Designing a small binder around a histidine on a DUF3365 domain

One histidine stands out at this site. It closes a Cys-X-X-Cys-His pattern, a motif best known from proteins that carry heme. It belongs to a DUF3365 domain-containing protein from Verrucomicrobiaceae, and around it lie two neighbouring phenylalanines, a patch of acidic residues and several loops with exposed backbone.

Target: MISPGSRLRNGYGVLAALSWACMAGTTPAAGQEQLADEAKLRAQLLHEVVHGALQVMHRDFFKEEEKSKIPSESLEDVFDELEKTWGVKVRWLAVDTKAMNVDHRADDAFEKKAVEVIAAGSDSHDMKEGSLYRYAGVIPLGNRCLKCHVPDRTDLEERKAAVVISMPLQPTRRTP

Starting binder, a 63-residue minibinder: MSKYEKKFYYYQRKKEKMPKDGDDDRKKAIKLLKKALKYGEKAAKYNEEMAKKYNALYAYVMF

That histidine is His149 of the target, and the phenylalanines are Phe61 and Phe62. The binder covers them with its second and third helices and its final loop residue. Nothing here has been measured: the structures are computed, and the effect of each swap is inferred from how a structure prediction model rates the interface.

What happens if a central aromatic becomes a positive charge, p.Tyr58Arg? The modelled interface deteriorates sharply. In the parent sequence, Tyr58 on helix 3 hydrogen-bonds to the target's His58 and packs against His58, Leu141 and Asn143. With arginine, the model finds no placement it trusts, so there are no new contacts to read. Losing the aromatic ring is a likely reason.

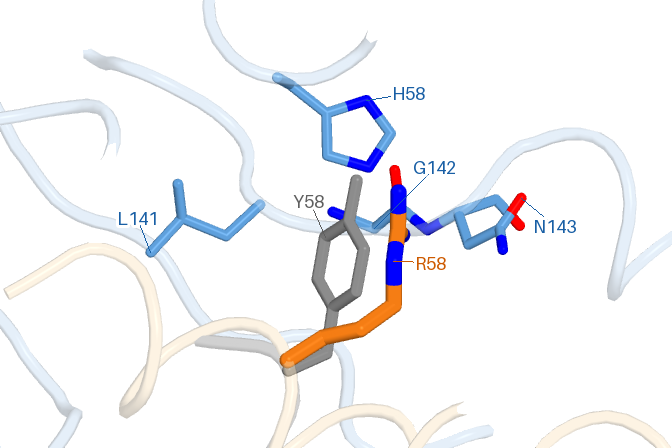
p.Tyr58Arg laid onto the parent pose, with the old side chain in gray, the new one in orange and the target's His58, Leu141, Gly142 and Asn143 in blue. In every panel, a dashed line is a polar contact in that particular model; the text follows the consensus of the predictions, so the two can differ.

Next door, can helix 3 take a proline, p.Ala59Pro? It is far less likely to bind, by the model. Ala59 sits against the target's Thr97, Leu141 and Arg159, and the mutant loses any dependable pose. Proline fits poorly inside a helix, which probably matters here.

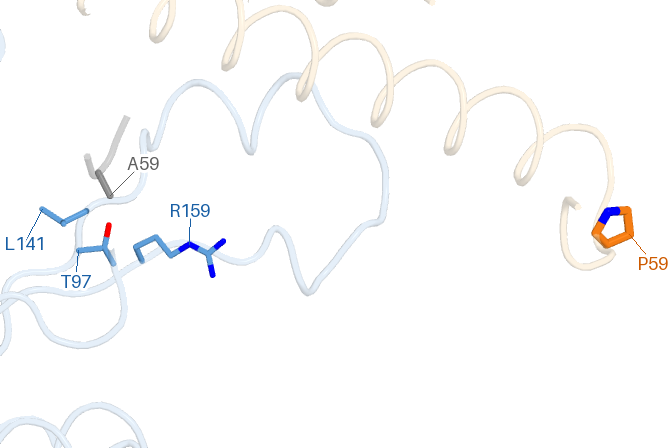
p.Ala59Pro laid onto the parent pose, near the target's Thr97, Leu141 and Arg159.

What if the same alanine becomes a larger, helix-friendly residue, p.Ala59Leu? This swap is also expected to hurt badly. Leucine is oily enough for the target's Leu141, yet the model again cannot place the binder with confidence. The extra bulk may be too much where alanine sits close to Thr97, Leu141 and Arg159.

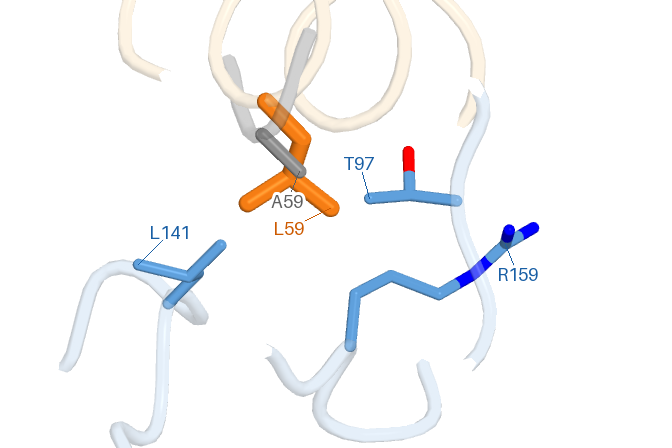
p.Ala59Leu beside the target's Thr97, Leu141 and Arg159.

Does a near match in size work two positions along, in p.Val61Thr? Predicted binding is much weaker. Val61, near the end of helix 3, packs on the target's Phe61, and the mutant has no reliable pose. Threonine is about as large as valine but carries a polar hydroxyl, which plausibly suits that aromatic surface less well.

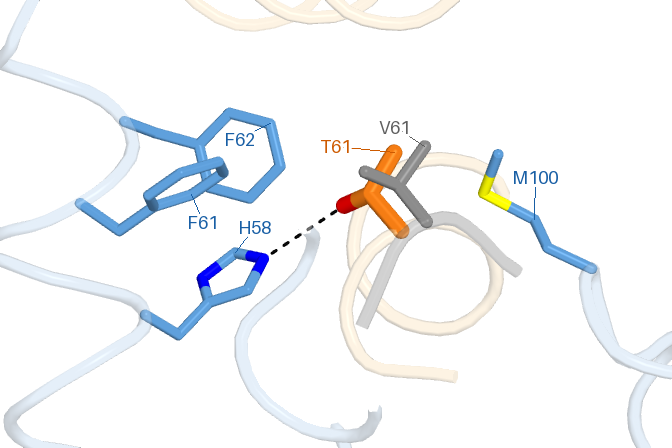
p.Val61Thr near the target's His58, Phe61, Phe62 and Met100.

The binder's chain ends in a phenylalanine; would a smaller oily residue do, as in p.Phe63Leu? The modelled interface improves, and this mutant becomes the parent sequence. Phe63 packs on the target's Leu54, Ser72, Trp92, Leu141 and Ala161, while its backbone bonds to Asn101 and His104. Leu63 packs on Trp92, Ala94, Ala99 and Ala161, and its backbone bonds to Ser72 and His104. Leucine may simply fit this oily pocket better, though the contacts alone don't prove it.

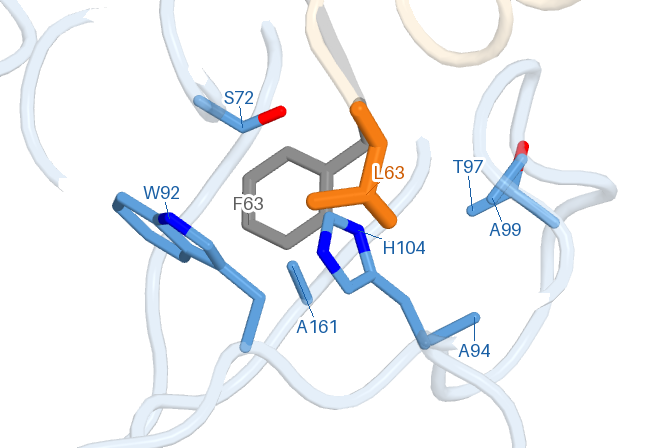
p.Phe63Leu among the target's Ser72, Trp92, Ala94, Thr97, Ala99, His104 and Ala161.

Can that end position carry a charge instead, p.Leu63Arg? By the model, binding becomes far less likely, and the parent sequence stays. No trustworthy pose remains to compare with leucine's contacts. A positive charge is probably a poor match for a pocket lined by Trp92 and alanines.

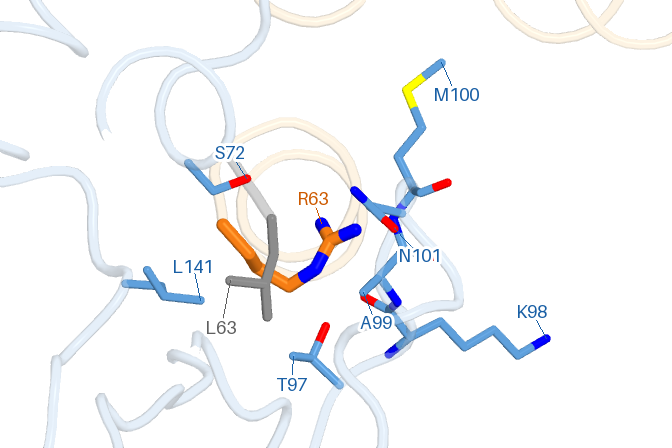
p.Leu63Arg laid onto the parent pose, near the target's Ser72, Thr97, Lys98, Ala99, Met100, Asn101 and Leu141.

What does removing a charge do at the start of helix 3, in p.Glu48Asn? Predicted binding is stronger, and the mutant becomes the new parent sequence. Glu48 had paired with the target's Arg153 in the starting design, but after the swap at 63 it only grazes Thr154, Asp155 and Leu156. Asn48 hydrogen-bonds to Arg153 and packs on Leu156, while the backbones of the binder's Ala44 and Lys45 also bond to Arg153. Taking a negative charge away from Asp155 may help.

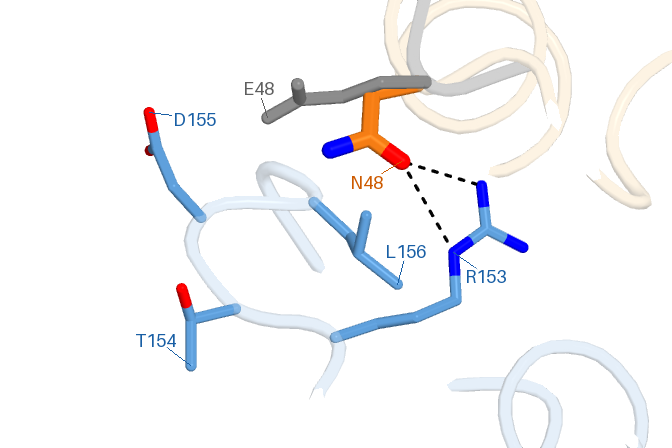
p.Glu48Asn near the target's Arg153, Thr154, Asp155 and Leu156.

Would a ring serve as well there, p.Asn48His? The interface deteriorates heavily in the model. His48 has only a slight contact with the target's Asp155; the bond to Arg153 and the packing on Leu156 are gone, as are the backbone bonds from Ala44 and Lys45. The bulkier ring seems unable to replace asparagine's compact polar contact.

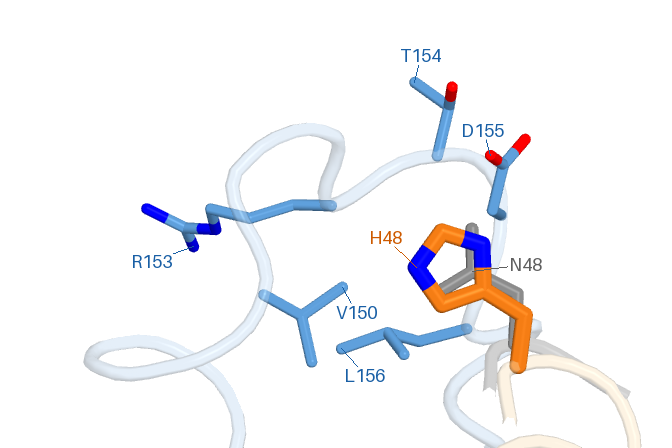
p.Asn48His near the target's Val150, Arg153, Thr154, Asp155 and Leu156.

One turn further along helix 3, can a lysine give up its charge, p.Lys52Asn? The swap is expected to hurt severely. Lys52 forms a salt bridge with the target's Glu157 and packs on Leu156. Asn52 still reaches Glu157, bonding to its backbone, but being neutral it cannot keep the salt bridge, a likely part of the cost. The binder's Asn55 also loses its contacts with Leu156 and Glu158.

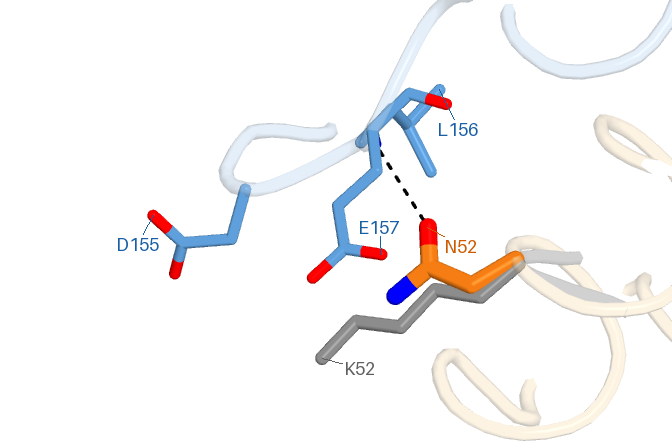
p.Lys52Asn near the target's Asp155, Leu156 and Glu157.

How much does the shape of an oily side chain matter on helix 2, in p.Ile30Leu? Predicted binding is weaker, though not drastically so. Ile30 packs on the target's Phe61, Ser68, Ile70 and Met100; Leu30 keeps all but Phe61. The two residues are equally oily, so the difference in branching is the likely cause. Binder Tyr58 also loses its contacts with the target's His58.

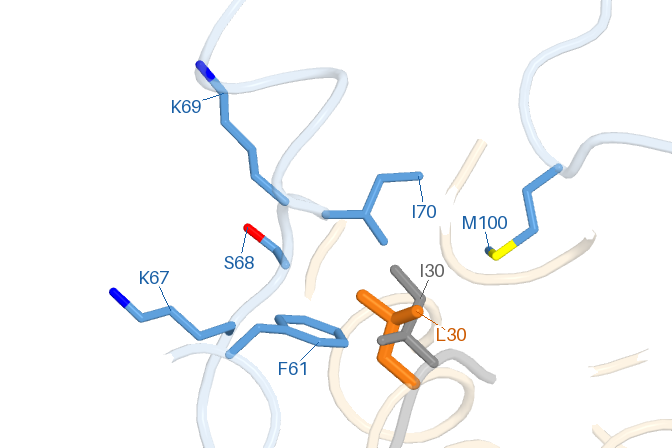
p.Ile30Leu near the target's Phe61, Lys67, Ser68, Lys69, Ile70 and Met100.

With Asn48 now in place, how does p.Leu63Arg fare? The modelled interface collapses once more. As in the earlier background, the model offers no pose worth trusting. The same mismatch between a charge and an oily pocket would explain it.

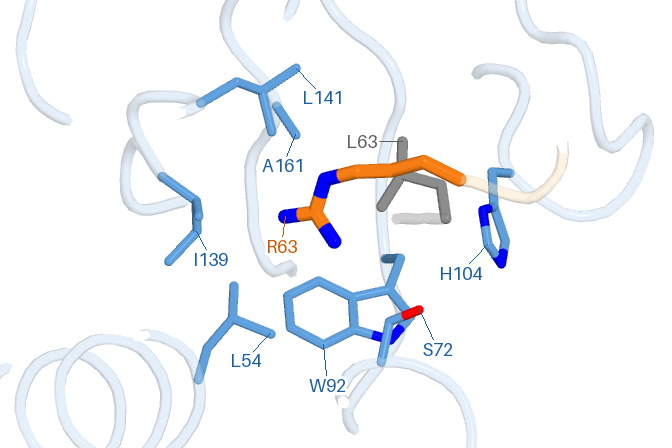
p.Leu63Arg in the Asn48 background, near the target's Leu54, Ser72, Trp92, His104, Ile139, Leu141 and Ala161.

And what if the original aromatic returns, p.Leu63Phe? The mutant is less likely to bind, by the model. Phe63 regains packing on the target's Leu54, Leu141 and Ser72, adds Ile139, and keeps Trp92 and Ala161. It touches more residues than leucine does, so the contacts don't explain the loss.

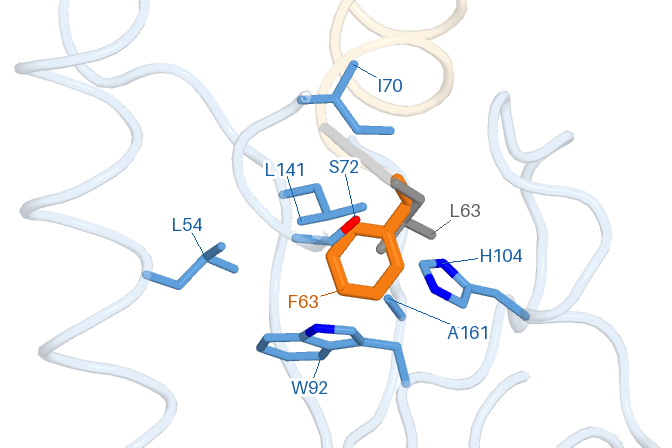
p.Leu63Phe near the target's Leu54, Ile70, Ser72, Trp92, His104, Leu141 and Ala161.

Does a single hydroxyl matter on helix 3, in p.Tyr60Phe? Predicted binding drops steeply. Yet Phe60 keeps every listed contact of Tyr60: packing on the target's Lys98, Ala99 and Met100, and the backbone pairing with Met100. Contacts fade elsewhere, including those of Asn48 with Leu156 and Lys52 with Glu157, but nothing local accounts for the drop.

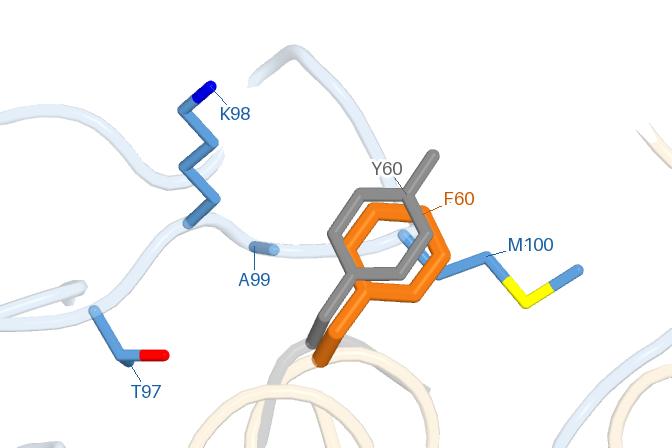
p.Tyr60Phe near the target's Thr97, Lys98, Ala99 and Met100.

Could a small polar residue stand in for the central tyrosine, p.Tyr58Asn? The interface deteriorates, by a clear but not extreme margin. Asn58 keeps a hydrogen bond to the target's His58 and adds one to the backbone of Leu141. What goes is the packing on His58, Phe62, Leu141 and Asn143, suggesting that the ring matters beyond its hydrogen bond.

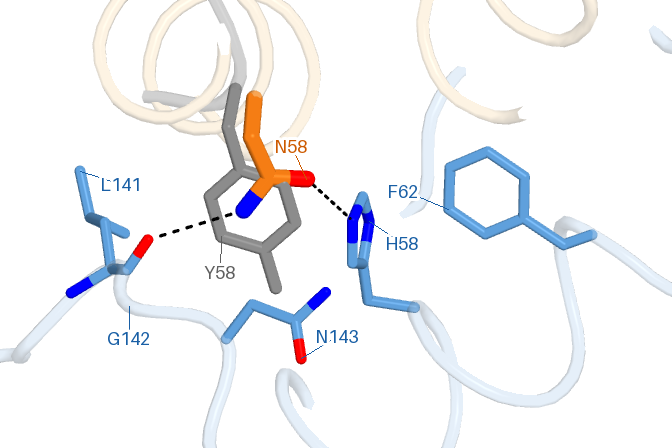
p.Tyr58Asn near the target's His58, Phe62, Leu141, Gly142 and Asn143.

Near the start of helix 2, can one positive charge replace another, p.Arg26Lys? The prediction is essentially unchanged, and the parent sequence is kept. Arg26 forms a salt bridge with the target's Glu73, and so does Lys26. Keeping the charge appears to be enough.

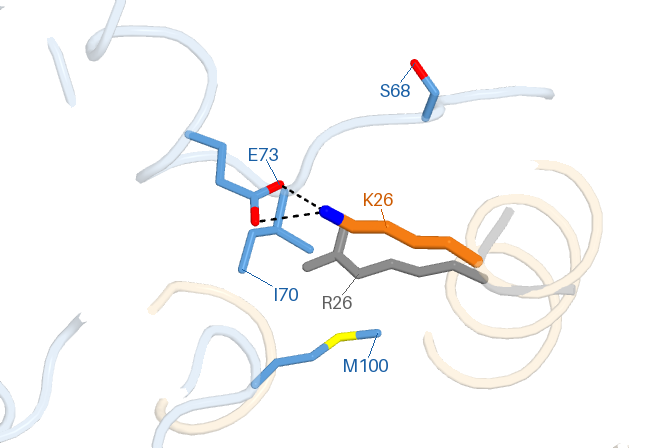
p.Arg26Lys near the target's Ser68, Ile70, Glu73 and Met100.

And if that charge gives way to an oily side chain, p.Arg26Leu? Predicted binding is far weaker. Leu26 makes only a faint contact with the target's Met100, and the salt bridge with Glu73 disappears, a probable reason. Farther off, the binder's Val61 loses Phe61, and Met62 loses its backbone pairing with Ser72.

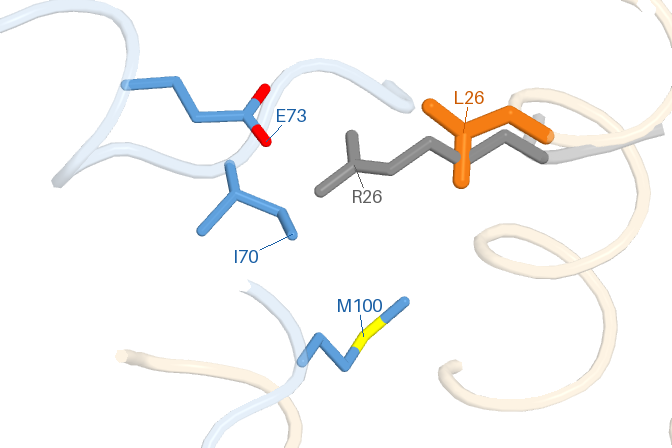
p.Arg26Leu near the target's Ile70, Glu73 and Met100.

The best design overall carries two swaps, p.Phe63Leu and p.Glu48Asn, and the model rates its interface far above the starting one, with confidence.

Final binder: MSKYEKKFYYYQRKKEKMPKDGDDDRKKAIKLLKKALKYGEKAAKYNNEMAKKYNALYAYVML

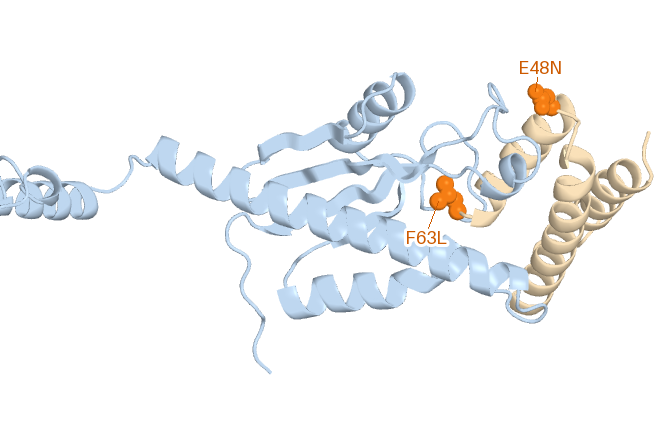
The whole final complex, with the target in pale blue, the binder in pale orange and the side chains that differ from the start as orange spheres.

What does this target want from a binder? The predictions favor positive charges facing its acidic residues: arginine or lysine at 26 for Glu73, and lysine at 52 for Glu157. Around the target's phenylalanines, they favor isoleucine at 30, valine at 61 and tyrosine at 58, whose ring neither arginine nor asparagine replaces. Position 59 should stay small, as alanine. Position 60 is best left as tyrosine, for reasons the contacts don't reveal. At 63, leucine is preferred over phenylalanine in both backgrounds, and arginine fails in both. At 48, asparagine beats glutamate and histidine, apparently by engaging Arg153. The things to avoid are charge in the oily pocket at 63, bulk or proline at 59, and the loss of a salt bridge at the edges. Whether any of these designs truly binds remains to be tested.